A lone tryptophan sits on a loop in an arginine-rich patch of our target, a DUF234 domain-containing protein from Actinomycetes. Its prospective partner is a 77-residue minibinder. Nothing here is measured: every structure and every outcome is a computed prediction.

The target sequence: MQGLPGAPSREPRFAQAKRGSRVCARPTVAPTIRVVAAELPVSLRPSKERRYRVADPYLRFWLMFLDPHMAEIERMRGDLTLARIQERWTSWRGRAIEPLVRESLARLLPDGQLPAAPAIGGYWTRSNDVEIDLVGADRQPVAKELLFLGSVKWLENSAFDDHDLAALQKHRAALTDRPVPLVAVSRSGVGCSGLQAAYGPDELLGAWRRT

The starting binder: MSADDRILLAVRDRNGRPRLLIVRDADGRLQAAPLGDVDARINDDFIVNVSDPSNDDGEPTQIEPDLTPEEYFERYA

The starting binder, which has no reliable placement on the target, is our first lead. Each variant makes substitutions in the current lead and is compared with it.

Would p.Phe46Gln be a gain or a loss for binding? A predicted loss. It trades an aromatic ring on the binder's fifth strand for a polar amide. Losing hydrophobic surface may be the cost, but neither design is placed well enough to tell.

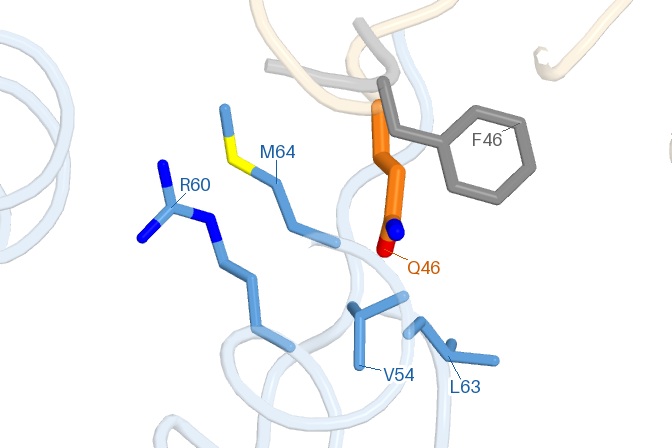
The p.Phe46Gln site, with the old side chain in gray, the new one in orange, and target residues Val54, Arg60, Leu63 and Met64 in blue. These views use one predicted model apiece and draw its polar contacts as dashes; a bond that most other predictions lack is treated as absent in the text.

How do p.Asp45Ile and p.Asp52Thr together change binding? They erode it, in the model. Two binder loops each give up a negative charge, and with the docking still uncertain, no contact explains the result.

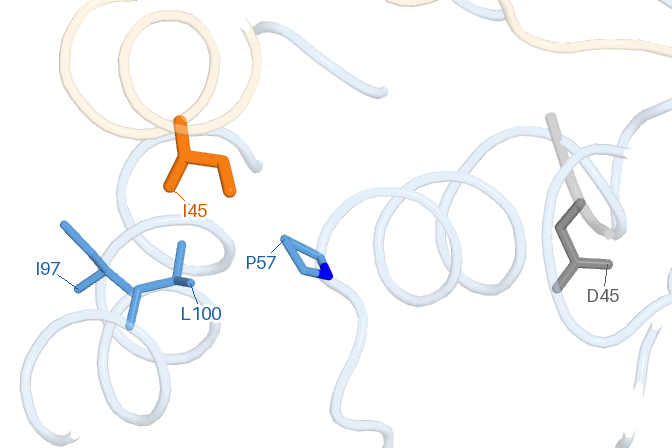
The p.Asp45Ile site with target residues Pro57, Ile97 and Leu100.

True or false: a variant with p.Asp45Leu and p.Asp52Tyr binds about as well as the current lead? False; it is predicted to bind worse, again without a dependable pose. Both replacements of this aspartate pair do harm, suggesting that at least one of the acids suits the positively charged target.

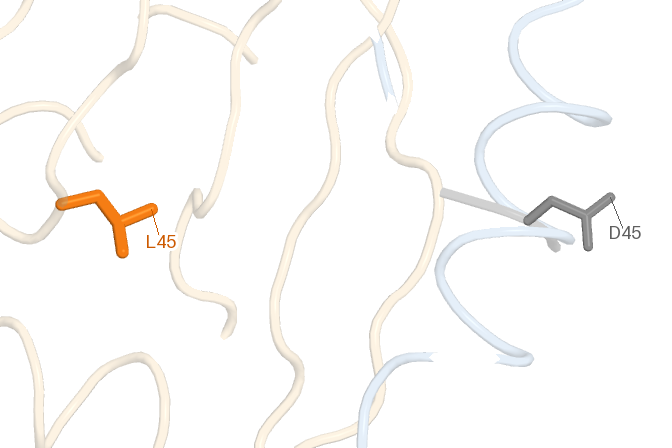
A close view of p.Asp45Leu, with no target residue near enough to draw.

After p.Asn49Ser, does the binder hold on more or less avidly? Apparently neither; computed binding is about the same. Shortening this polar side chain on the fifth strand leaves the placement unresolved, and the starting design remains the current lead.

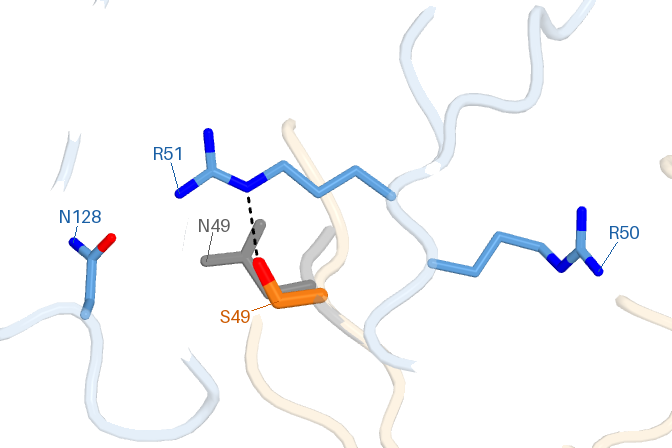
The p.Asn49Ser site with target residues Arg50, Arg51 and Asn128.

Should we expect p.Asp57Pro with p.Gln62Leu to keep, gain or lose binding? The prediction is a large gain, and both substitutions are carried forward. A credible pose emerges, with the binder's loop residue Pro57 resting against target Arg50 and its sixth-strand Leu62 against target Val35. Proline may stiffen the loop, while leucine offers valine a greasier partner than glutamine does. Since they arrive together, neither can claim the credit alone.

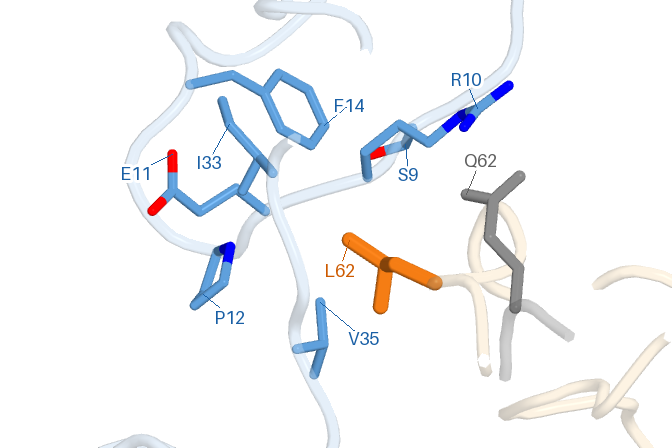
The p.Gln62Leu site with target residues including Phe14, Ile33 and Val35.

Does p.Ser51Glu enhance affinity over the current lead? No, predicted affinity is diminished. On the binder's fifth strand, Ser51 hydrogen-bonds to target Glu49. Glutamate touches target Lys48 and forms a salt bridge with target Arg126, but brings its negative charge close to that same Glu49. The pose shifts, and binder Glu59 loses its salt bridge to target Arg34. Repulsion and lost bonds plausibly outweigh the new contacts.

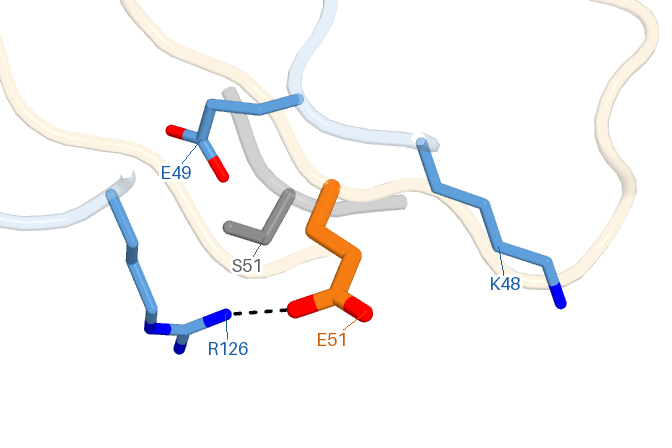
The p.Ser51Glu site with target residues Lys48, Glu49 and Arg126.

Is p.Tyr72Gln a gain or a loss? A large predicted loss. Tyr72, in the binder's helix, has no consistent contact with the target, yet the variant no longer docks convincingly. The interface offers no explanation; perhaps the ring supports the binder's own fold.

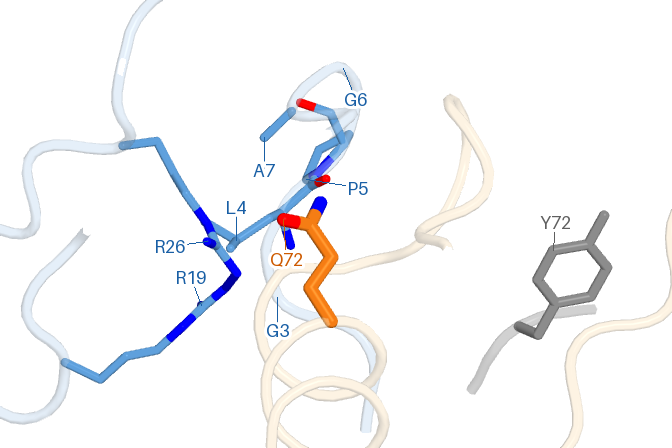
The p.Tyr72Gln site with target residues including Leu4, Pro5, Arg19 and Arg26.

What do p.Phe46Gly and p.Leu62Ile do to binding? They are predicted to weaken it. Binder Phe46 nestles against target Val54, Leu63 and Met64, whereas glycine only grazes target Tyr52 and Met64. In the shifted pose, binder Ile62 also fails to keep leucine's contact with target Val35. Either loss of hydrophobic packing could be responsible.

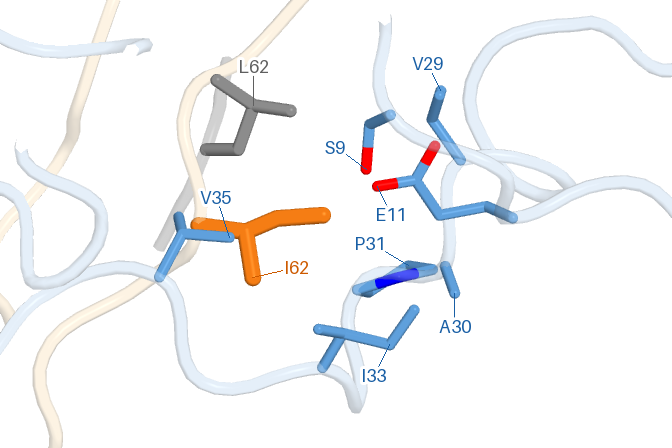
The p.Leu62Ile site with target residues including Pro31, Ile33 and Val35.

Is it true that p.Arg24Leu with p.Asn49Ser leaves binding about equal? No; modelled binding is far worse. From the binder's second strand, Arg24 makes three target contacts: a salt bridge to Asp67, a hydrogen bond to the Leu63 backbone and packing against Pro68. Binder Asn49 hydrogen-bonds to target Arg51. The variant has no trustworthy pose. Leucine cannot make arginine's polar bonds, but serine may share the blame, since its earlier neutral result comes from a binder with no settled interface.

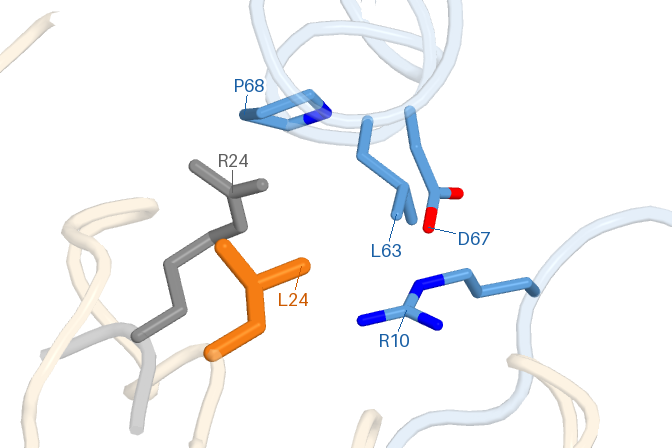
The p.Arg24Leu site with target residues Arg10, Leu63, Asp67 and Pro68.

With p.Leu62Pro, is binding more or less avid? Far less, the model says. Leucine's contact with target Val35 disappears along with any reliable placement. Proline lacks a backbone NH and tends to disrupt strands, and it probably also misses leucine's hydrophobic reach.

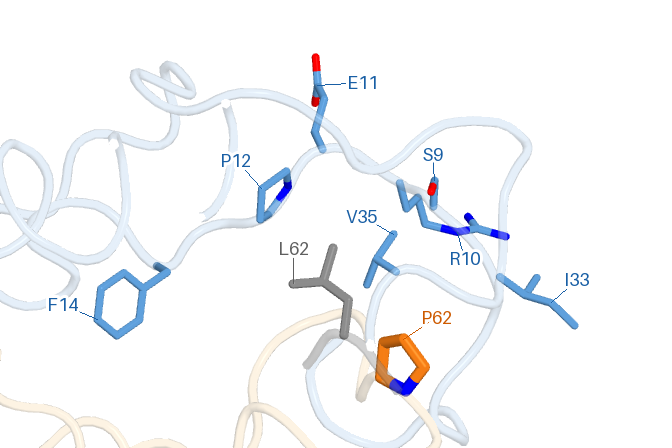
The p.Leu62Pro site with target residues including Pro12, Phe14 and Val35.

Is a variant with p.Asp45Thr and p.Phe73Asp likely to keep, gain or lose binding? It is expected to lose a great deal. The binder's loop residue Asp45 forms salt bridges with target Arg88 and Arg95, a hydrogen bond with target Ser91 and a backbone hydrogen bond with target Arg60. Binder Phe73, in the helix, makes no lasting target contact. Docking becomes uncertain, perhaps because threonine lacks the charge, or because the new aspartate unsettles the fold.

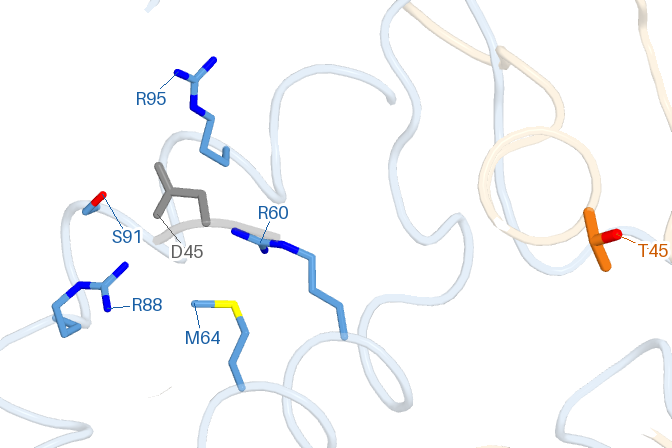
The p.Asp45Thr site with target residues including Arg60, Arg88, Ser91 and Arg95.

Do p.Arg41Asn and p.Ile47Glu enhance affinity? Yes, predicted affinity rises, and this variant becomes the current lead. On the binder's fourth strand, Asn41 keeps arginine's hydrogen bond to the backbone of target Arg126 and packs against that residue without the clash of positive charges. On the fifth strand, binder Glu47 retains isoleucine's packing against target Arg51, Arg53 and Arg95 and adds salt bridges to all three, though it lies near target Glu131.

As the pose adjusts, binder Asp39 meets target Arg126, and binder Asn49 hydrogen-bonds to the backbone of target Thr125 and Arg126. Better charge matching is a likely explanation, but the two contributions cannot be separated.

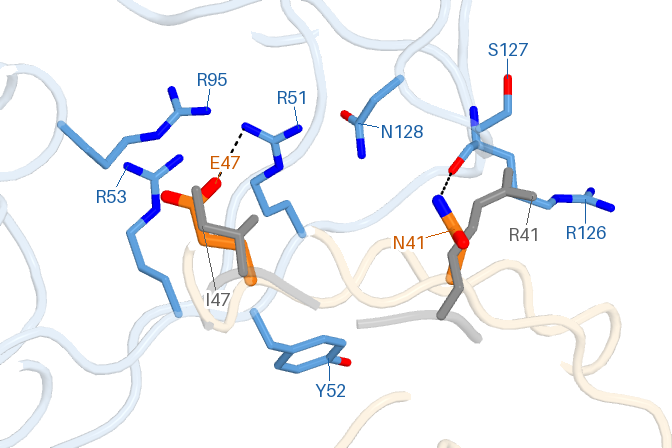
The p.Ile47Glu and p.Arg41Asn sites with target residues including Arg51, Arg53, Arg95 and Arg126.

Would p.Asp45Trp with p.Val48Ile be a gain or a loss? A heavy loss, by prediction, leaving no dependable pose. Tryptophan puts a bulky neutral ring where binder Asp45 pairs with target Arg88 and Arg95. Isoleucine enlarges binder Val48, whose backbone hydrogen-bonds to that of target Tyr52. The missing acid fits the earlier results at binder position 45, though no variant changes it alone.

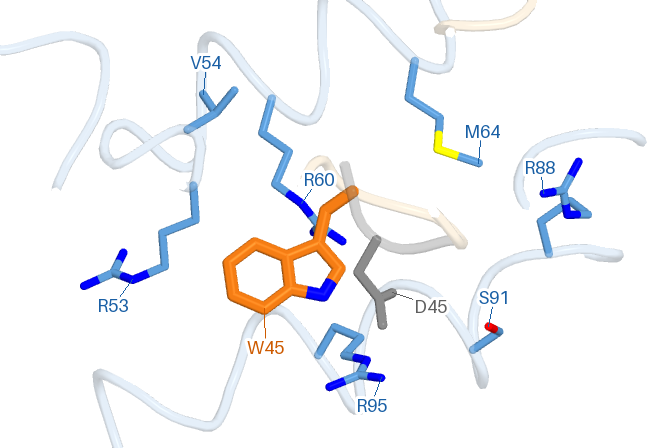
The p.Asp45Trp site with target residues including Arg60, Arg88 and Arg95.

How does binding respond to p.Val48Leu plus p.Glu64Asp? It falls sharply in the model. Binder Leu48 keeps the backbone bond to target Tyr52 and adds packing there, while neither acid at binder loop position 64 steadily touches the target. The pose moves: binder Phe46 gains contact with target Arg60, but binder Asp39, Asn41 and Asn49 all stop packing against target Arg126. That may matter, although the contacts at the substituted positions do not explain so large a drop.

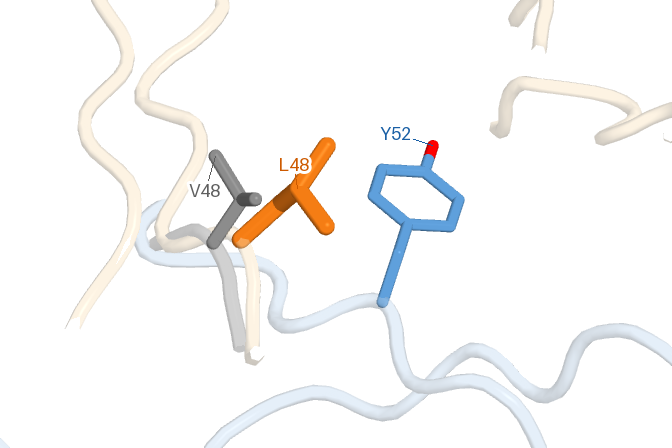
The p.Val48Leu site with target residue Tyr52.

True or false: p.Pro65Glu binds about as well as the current lead? False; it is predicted to bind better and is kept. Proline in this binder loop only brushes target Asp67, whereas glutamate makes a backbone hydrogen bond to target Arg13. With the accompanying shift, binder Leu62 gains packing against target Phe14, while binder Glu47 and Pro57 lose theirs against target Arg53 and Arg50, respectively. The benefit may owe more to freeing the backbone from proline than to adding a charge.

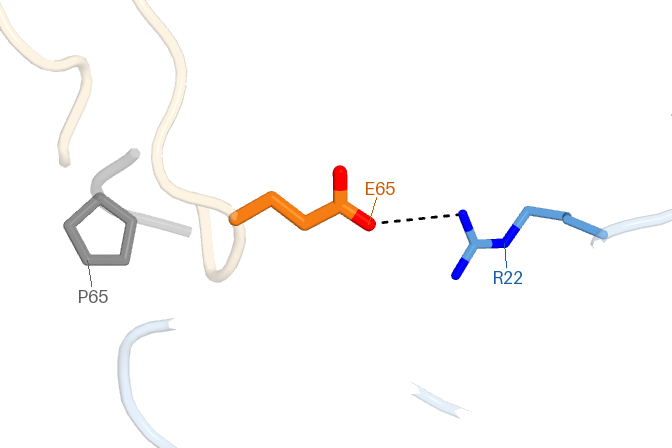
The p.Pro65Glu site with target residue Arg22.

The best design overall thus carries p.Arg41Asn, p.Ile47Glu, p.Asp57Pro, p.Gln62Leu and p.Pro65Glu. It has a confidently modelled interface and is predicted to bind far better than the start.

Its sequence: MSADDRILLAVRDRNGRPRLLIVRDADGRLQAAPLGDVDANINDDFEVNVSDPSNDPGEPTLIEEDLTPEEYFERYA

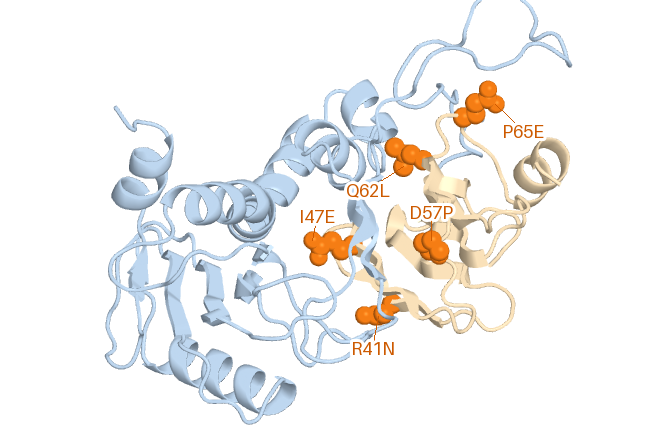
The whole final complex, with the target in pale blue, the binder in pale orange and side chains that differ from the start as orange spheres.

What does this target want? The predictions favor a binder strand that pairs with the target's own, using the backbones of binder Val48 and Val50 against target Tyr52 and Arg50. Around it, they favor complementary charges: binder Asp45 facing target Arg60, Arg88 and Arg95, binder Glu47 facing target Arg51 and Arg95, and binder Arg24 facing target Asp67. Beside target Arg126, they favor the binder's acidic Asp39 and neutral, polar Asn41 and Asn49.

Hydrophobic packing comes from binder Phe46 on target Val54 and Leu63, and from binder Leu62 on target Phe14 and Val35. The favored binder loops have proline at 57 and glutamate at 65.

In the binder, the predictions argue against glutamate at 51, proline at 62 and glutamine in place of Tyr72, even though that tyrosine makes no steady target contact. Less directly, since the evidence comes from paired substitutions, they also discourage enlarging Val48 or giving up Arg24, Asp45, Phe46 or Phe73.